Designing a minibinder against UPF0102 protein MACH26_07440

The surface the binder covers is mostly helical, with some loop and a little strand, and it mixes aromatic and aliphatic side chains with polar and charged ones. It belongs to UPF0102 protein MACH26_07440 from Planctobacterium marinum. Every structure and outcome here is a computer prediction, untested by experiment.

Target: MISGMKARLNGIWAEKKARSYLIKQGLTFVSANYHCRWGEIDLIFKEQEQWVFVEVKSKLNRNFGDAEASYTKSKQQKLHKAIMFWLAQKQMNAELTSFRIDLLAINDKQISWHKNVY

Starting binder: NERLKKKYRQRVLKLYLAILGTYYFIRVYKREKKEGKGDKKELSKKIKQLKKNLKEDKAKKKFYFKLLKALGENVEKVEKEMEKEEEKQEALQ

Folding the sequences together gives this model.
Amino acid sequence: MISGMKARLNGIWAEKKARSYLIKQGLTFVSANYHCRWGEIDLIFKEQEQWVFVEVKSKLNRNFGDAEASYTKSKQQKLHKAIMFWLAQKQMNAELTSFRIDLLAINDKQISWHKNVY
Amino acid sequence: NERLKKKYRQRVLKLYLAILGTYYFIRVYKREKKEGKGDKKELSKKIKQLKKNLKEDKAKKKFYFKLLKALGENVEKVEKEMEKEEEKQEALQ
């Protein structure tokens, strides 16, 4: 399996695993793989009155910190831009809409769910 | 004062991005309405709400810029650059 194909398959598996996990935790699934010109959002959920935007990271090793360390300021800015565009598309006011950003770091043995990483 | 300046700068940025997204989706929905895609009544309702949000966000952003200036922050260049881009977006409508 070529390197780029394996990485895509790992991403697909991680996102499916994250989706199933969060549904089991009681979150309501809304959408996956939102893409706009300026960024993307992996998973969108609702928890009661709060929108939950989820960044999913997979890693090939057991060092959970490596997946978390790959989250950078540049990715944060692109994610925020995508969120603002998603809210605008839904005609929601960003200042009045309750939302948070969560990070799920996933490997073959465990899921680490970091709530409200902003 | 530094904590407040950081908070207000972040709010200005979020409002600016929301304004840009709002202009973008007004254009998208206007185009869909013109092309007969979807329910014209629902598209008009979406456009009306977006225009309301746009007006509110612009007012809030102006307010936070006033607070930043009152705290001594030099933001005139950034504010002018944002307004120039917003005028460009308005012209595209």
């Amino acid at each position: 399996m070529i390197s780029g194909m394996k990485a895509r398959l790992n991403g697909i598996w991680a996102e499916k695993k994250a989706r199933s996990y969060l549904i089991k935790q009681g979150l309501t699934f809304v959408s996956a793989n939102y893409h706009c010109r300026w960024g993307e959002i992996d998973l969108i959920f609702k928890e009661q009155e709060q929108w939950v935007f989820v960044e999913v990271k997979s890693k090939l090793n057991r060092n959970f910190g490596d997946a978390e360390a790959s989250y950078t300021k540049s990715k944060q800015q692109k994610l925020h831009k995508a969120i603002m565009f998603w809210l605008a598309q839904k005609q929601m006011n960003a200042e009045l809409t309750s939302f948070r950003i969560d990070l799920l770091a996933i490997n073959d043995k465990q899921i680490s769910w970091h709530k409200n990483v902003y | 004062n530094e904590r407040l300046k950081k908070k207000y700068r972040q709010r200005v940025l979020k409002l600016y991005l929301a304004i840009l997204g709002t202009y973008y989706f007004i254009r998208v929905y206007k185009r869909e309405k013109k092309e007969g895609k979807g329910d014209k009544k629902e598209l008009s309702k979406k456009i009306k709400q977006l225009k309301k949000n746009l007006k509110e966000d612009k007012a809030k952003k102006k307010f936070y810029f006033k607070l930043l200036k009152a705290l001594g922050e030099n933001v005139e260049k950034v504010e002018k650059e944002m307004e120039k881009e917003e005028e460009k977006q308005e012209a595209l409508q």

From the binder's first helix, L15 lies against target E95, L17 against K81 and M84, Y24 against W38 and F85, and F25 against F85, A88 and Q89, while Y29 hydrogen-bonds to the Q89 backbone. From its second helix, K46, Q49, L50 and N53 gather around target Q91. Each candidate mutates the incumbent, the best binder so far.

What happens with L17→K and K60→E? Prediction: affinity decreases sharply, and the binder cannot be placed reliably. L17 rests on target K81 and M84, while K60 only grazes target N93, E95 and L96. A lysine beside K81 may be repelled, though the two mutations cannot be separated.

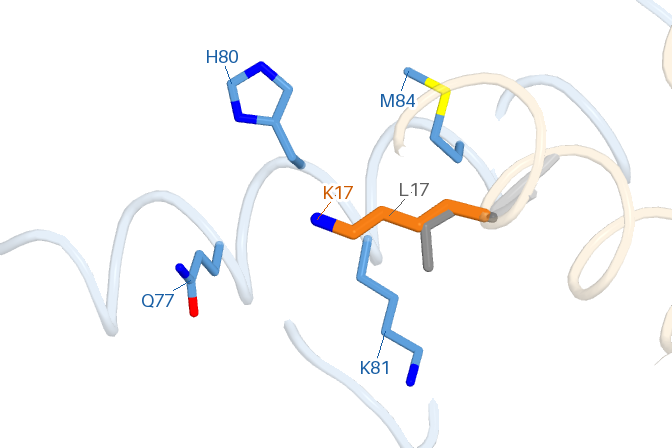
L17→K overlaid on the incumbent's pose, with the old side chain gray, the new one orange, and target Q77, H80, K81 and M84 blue. Each close-up shows one of several predicted models, with close polar atoms joined by dashes; a bond that most other predictions lack is treated as absent in the text.

How about L20→V with F25→M? Prediction: a large loss, with no dependable binding mode. L20 only brushes target F85, but F25 covers F85, A88 and Q89, where a flexible methionine may be a poor substitute for a flat ring.

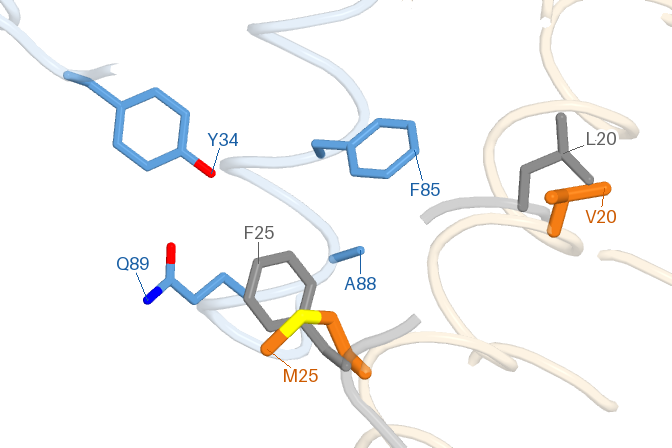
L20→V and F25→M overlaid near target F85, A88 and Q89.

What do L17→W, G21→M and F25→I do together? Prediction: they are strongly unfavorable, leaving the complex uncertain. G21 sits close to target F85 and A88, so methionine may crowd them, just as position 17 grows and position 25 loses its ring.

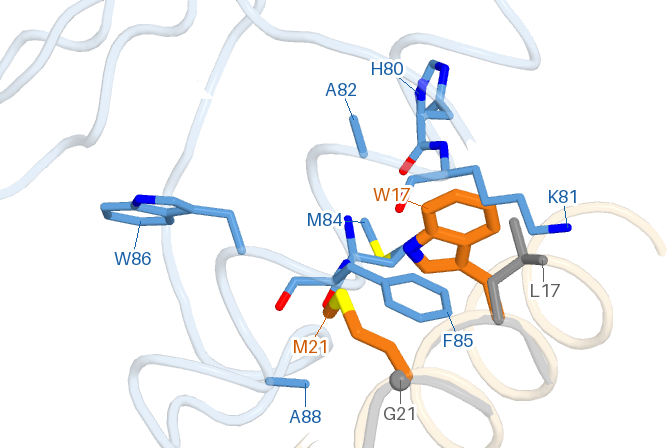
L17→W and G21→M overlaid near target K81, M84, F85 and A88.

And A18→Q with F25→M? Prediction: affinity decreases steeply, and no clear arrangement emerges. A18 lightly meets target M84, A88 and A94, perhaps leaving little room for glutamine, but removing the F25 ring could also be responsible.

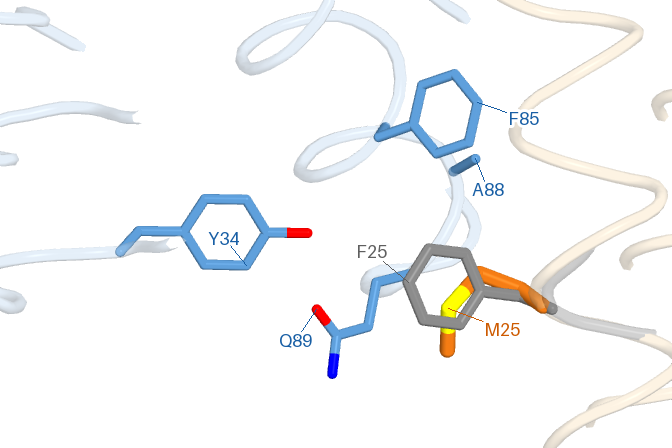
F25→M overlaid near target F85, A88 and Q89.

What does N53→Y do alone? Prediction: a large loss, with no reliable placement. On the second helix, N53 hydrogen-bonds to the backbone of target Q91. A bulky tyrosine probably cannot reproduce the small amide's fit against this loop.

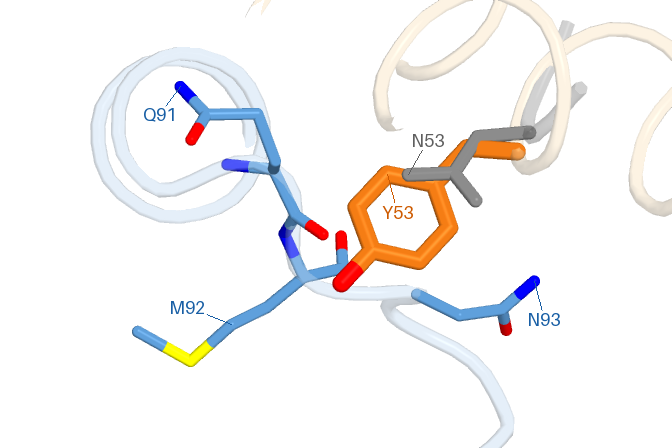
N53→Y overlaid near target Q91, M92 and N93.

Where do L17→F and Q49→A lead? Prediction: affinity increases greatly, and this candidate becomes the incumbent. F17 keeps target K81 and M84 and adds H80, while A49 still rests on target Q91. Elsewhere, binder L13, A18 and N53 settle against target Q77, M84 and N93, respectively. The broader ring plausibly covers the target helix better, although alanine, which favors helices, may contribute too.

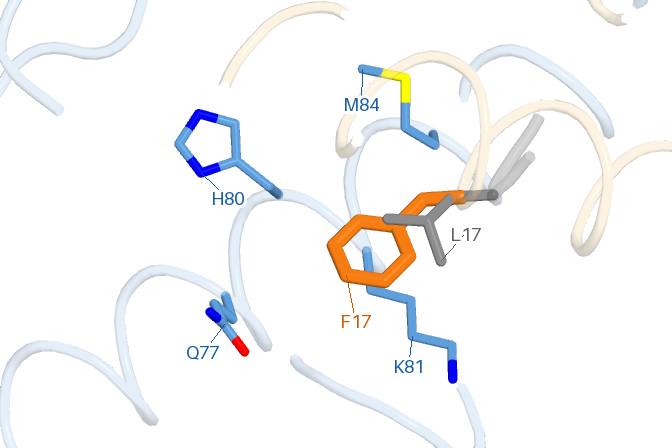
L17→F beside target H80, K81 and M84.

What follows from F17→D and A18→V? Prediction: the pair is highly unfavorable, and the binder has no settled position. Aspartate would put a charge where the ring covers target H80, K81 and M84, and branched valine may fit poorly where alanine meets M84.

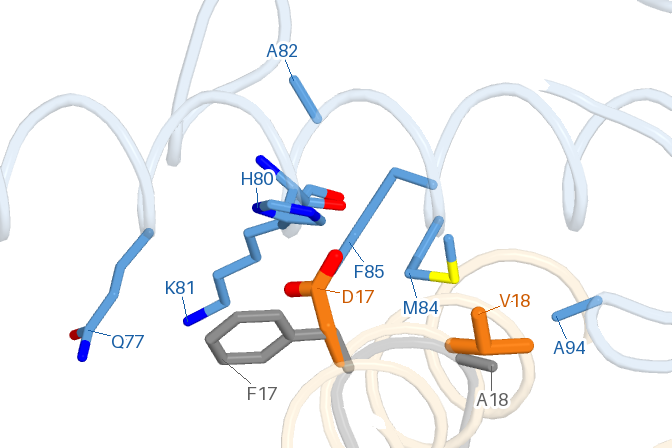
F17→D and A18→V overlaid near target H80, K81, M84 and A94.

How does Q10→K fare? Prediction: a large loss. Neither side chain holds a consistent contact with the target from this first-helix position, so the contacts do not explain the result.

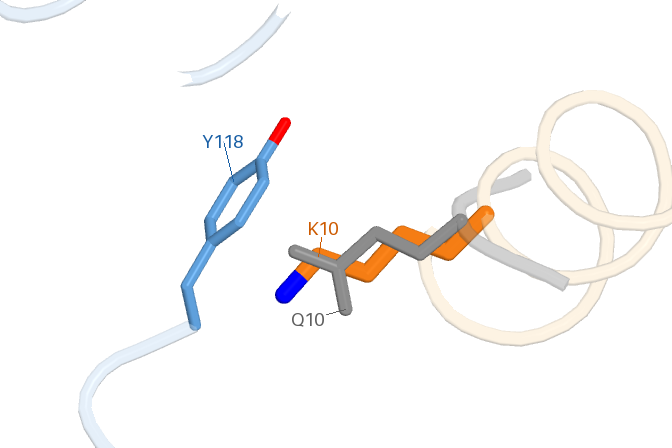
Q10→K with target Y118.

What about K14→M? Prediction: affinity increases, and the mutation is carried forward. K14 lies against target H80, whereas M14 reaches both H80 and M84. An uncharged chain of similar length seems better suited to this partly hydrophobic patch.

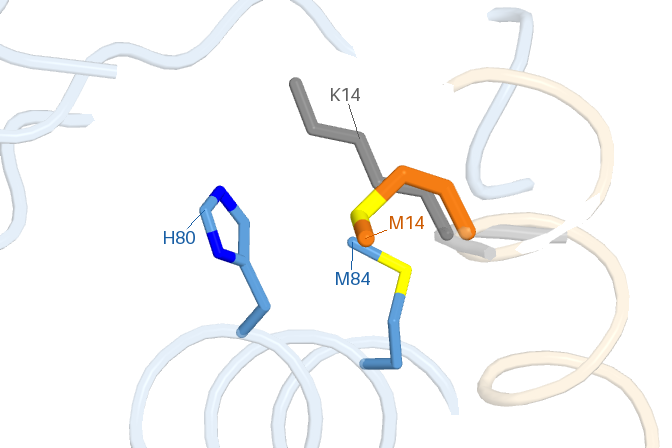
K14→M beside target H80 and M84.

What comes of F17→L, N53→S and K60→R? Prediction: a heavy loss, with no trustworthy placement. Leucine gives up the ring that reaches target H80, serine may be too short for the hydrogen bonds N53 now makes to target Q91 and N93, and arginine replaces a lysine resting on target E95. Their shares are unknown.

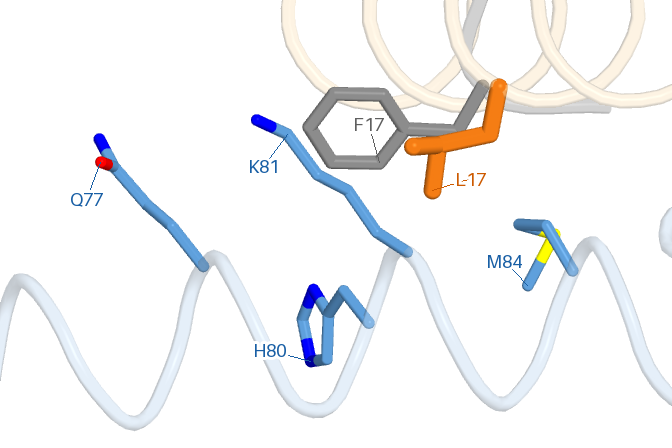
F17→L beside target H80, K81 and M84.

How do L15→E, K46→F and E56→M compare with the incumbent? Prediction: affinity decreases greatly, and the docking becomes uncertain. Replacing L15 with glutamate may repel target E95. Methionine cannot keep the hydrogen bond from E56 to target N93, and phenylalanine may suit polar target Q91 less well than K46 does.

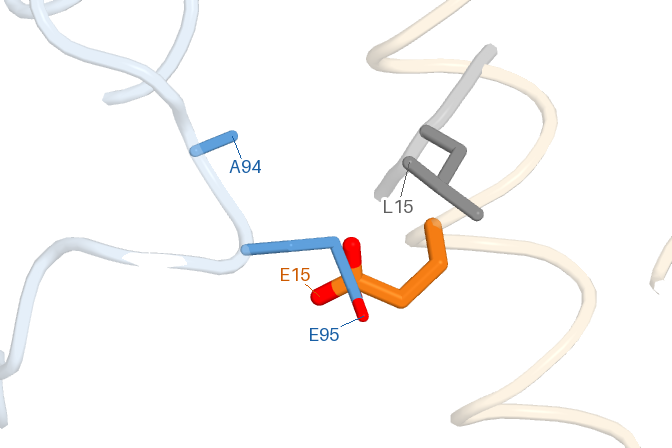
L15→E overlaid near target A94 and E95.

What if the mutations are F17→Q, Y24→V and E56→L? Prediction: they are strongly unfavorable, with no convincing complex. Gone are the ring on target H80, K81 and M84, the ring on W38 and F85, and a hydrogen-bond partner for N93. Any of these could matter.

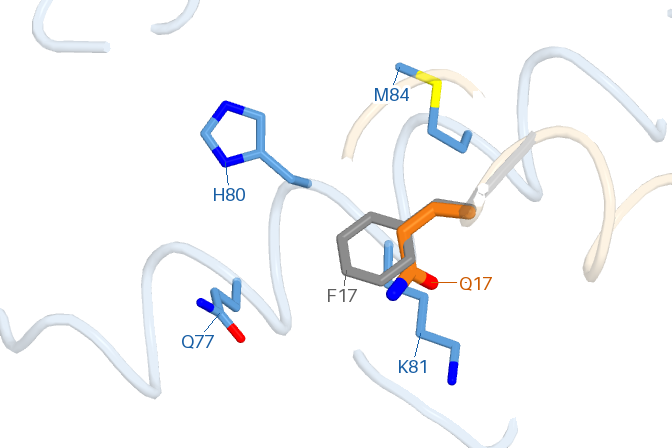
F17→Q overlaid near target H80, K81 and M84.

What does Q10→K do now that the binder carries M14? Prediction: affinity is essentially unchanged, and the incumbent stays. Q10 grazes target H80, and K10 grazes H80 and Y118. Perhaps this lysine is costly only with another at position 14, one helical turn away, but the contacts do not establish that.

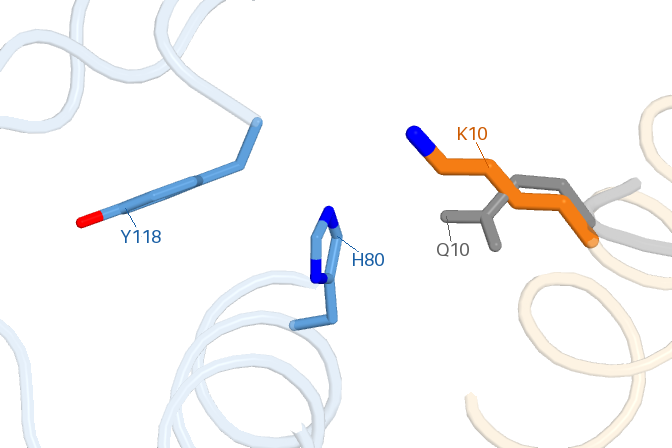
Q10→K beside target H80 and Y118.

What about F25→W, Y29→F and D57→N? Prediction: a gain, and all three enter the incumbent. W25 stays against target A88 and Q89 and hydrogen-bonds to the F85 backbone, which its ring NH allows and phenylalanine cannot do. N57 turns a glancing contact with target N93 into a hydrogen bond. These additions may outweigh what goes: F29, lacking a hydroxyl, drops the bond to the target Q89 backbone, and M14 leaves target M84. No mutation can be credited alone.

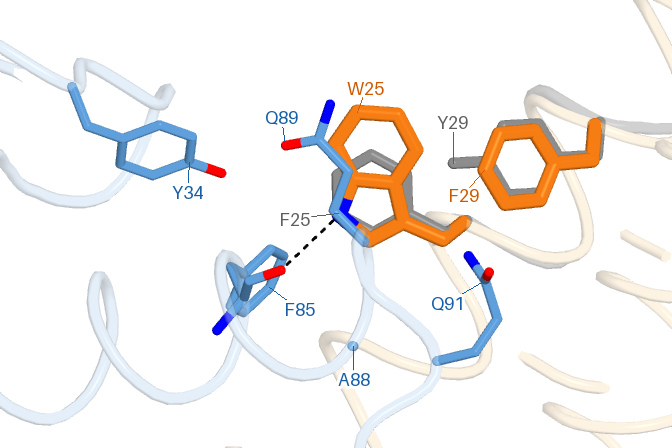
F25→W and Y29→F beside target F85, A88, Q89 and Q91.

How do L20→M and F29→P fare? Prediction: affinity decreases. M20 rests on target F85 as L20 does, while P29 loses the light touch on target Q89 and Q91. Binder Q10 gains a hydrogen bond to target H80 and M14 regains target M84, but binder A49 and L50 lose their hold on target Q91 and A88, respectively. Proline may distort the first helix and shift the second.

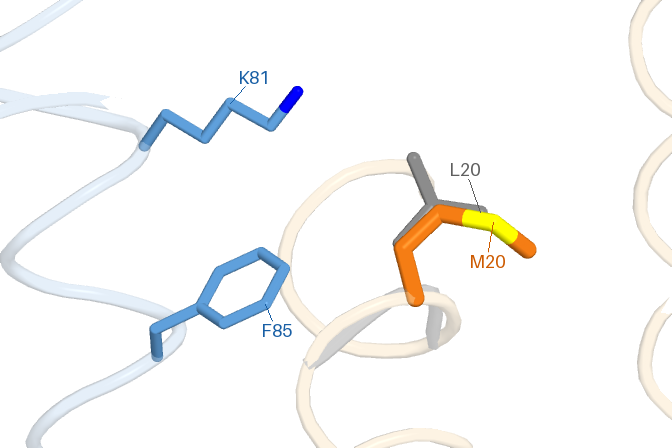
L20→M beside target K81 and F85.

What results from A18→K with K60→Y? Prediction: a large loss, leaving the binding mode unresolved. A18 sits near target M84 and A94, probably a cramped spot for a long, charged chain. Tyrosine also removes the positive charge beside target E95.

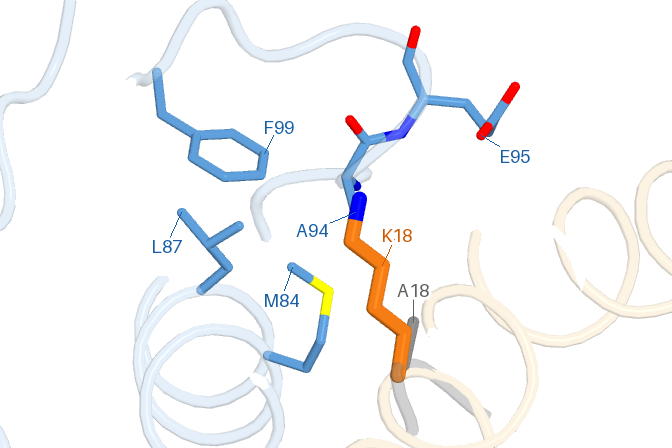
A18→K overlaid near target M84, L87, A94 and E95.

Where do W25→Y and F29→N leave things? Prediction: the pair is about neutral and is not adopted. Y25 lies against target F85, A88 and Q89, trading the bond to the F85 backbone for one to target Y34. N29 only skims target Q91, and binder A18 closes on target M84. One hydrogen-bonding ring seems able to replace another.

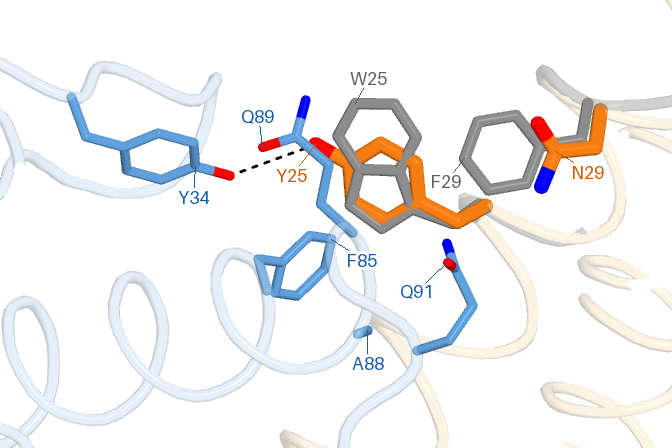
W25→Y and F29→N beside target Y34, F85, Q89 and Q91.

And T22→S with Y24→H? Prediction: no appreciable change, so the incumbent remains. Serine brushes target A88 as threonine does. H24 keeps target F85 but loses W38, suggesting that a smaller ring can suffice here.

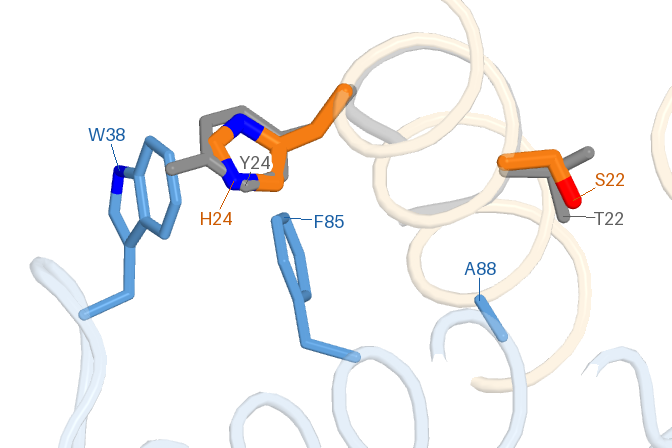
T22→S and Y24→H beside target W38, F85 and A88.

What do W25→Y and F29→Y bring? Prediction: affinity holds about level, and neither is kept. Y25 again bonds to target Y34 in place of the F85 backbone. Where F29 makes only light contact, Y29 hydrogen-bonds to target Q91 and the Q89 backbone. Such bonds may merely replace ones made with water.

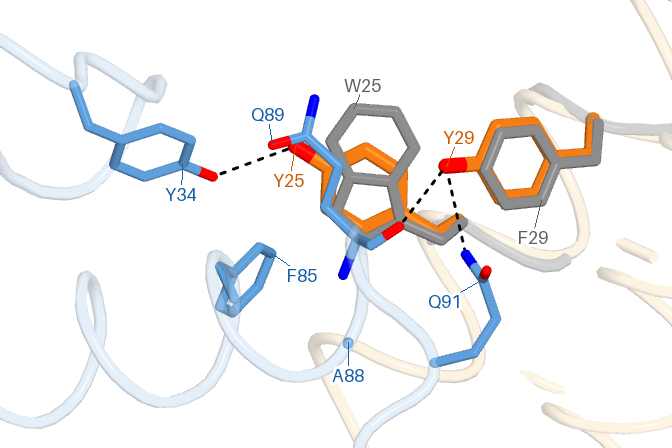
W25→Y and F29→Y beside target Y34, F85, Q89 and Q91.

The best design overall carries K14→M, L17→F, F25→W, Y29→F, Q49→A and D57→N. It shows a large predicted gain over the start, with a confidently modelled interface.

Final binder: NERLKKKYRQRVLMLYFAILGTYYWIRVFKREKKEGKGDKKELSKKIKALKKNLKENKAKKKFYFKLLKALGENVEKVEKEMEKEEEKQEALQ

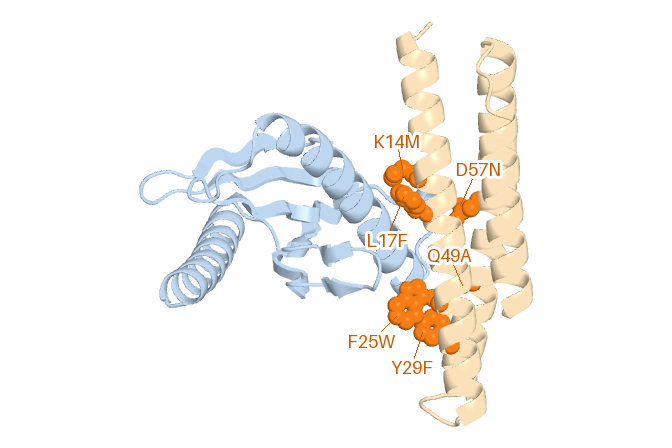
The final complex, with the target pale blue, the binder pale orange, and side chains that differ from the start as orange spheres.

What, then, does this target want? Along the binder's first helix, the predictions favor hydrophobic cover for the target helix: methionine at 14 against target H80, phenylalanine at 17 across target H80, K81 and M84, and L20 and a ring at 24 against target F85. At 25 they favor an aromatic that can hydrogen-bond, with tryptophan and tyrosine doing about equally well. Position 29 accepts phenylalanine, tyrosine or asparagine in the combinations tried.

Along the second helix, they favor polar partners for the target's Q91 to N93 loop, most clearly asparagine at 53, with E56 and N57 also bonding to target N93. Binder K46, A49 and L50 surround target Q91, while L15 and K60 meet target E95.

The predictions argue against tyrosine at binder position 53, and against lysine at 10 while 14 is also lysine. More tentatively, since these mutations come in groups, they disfavor charged or polar residues at 17, larger side chains at 18 and 21, an acid at 15, loss of the ring at 24 or 25, and proline at 29.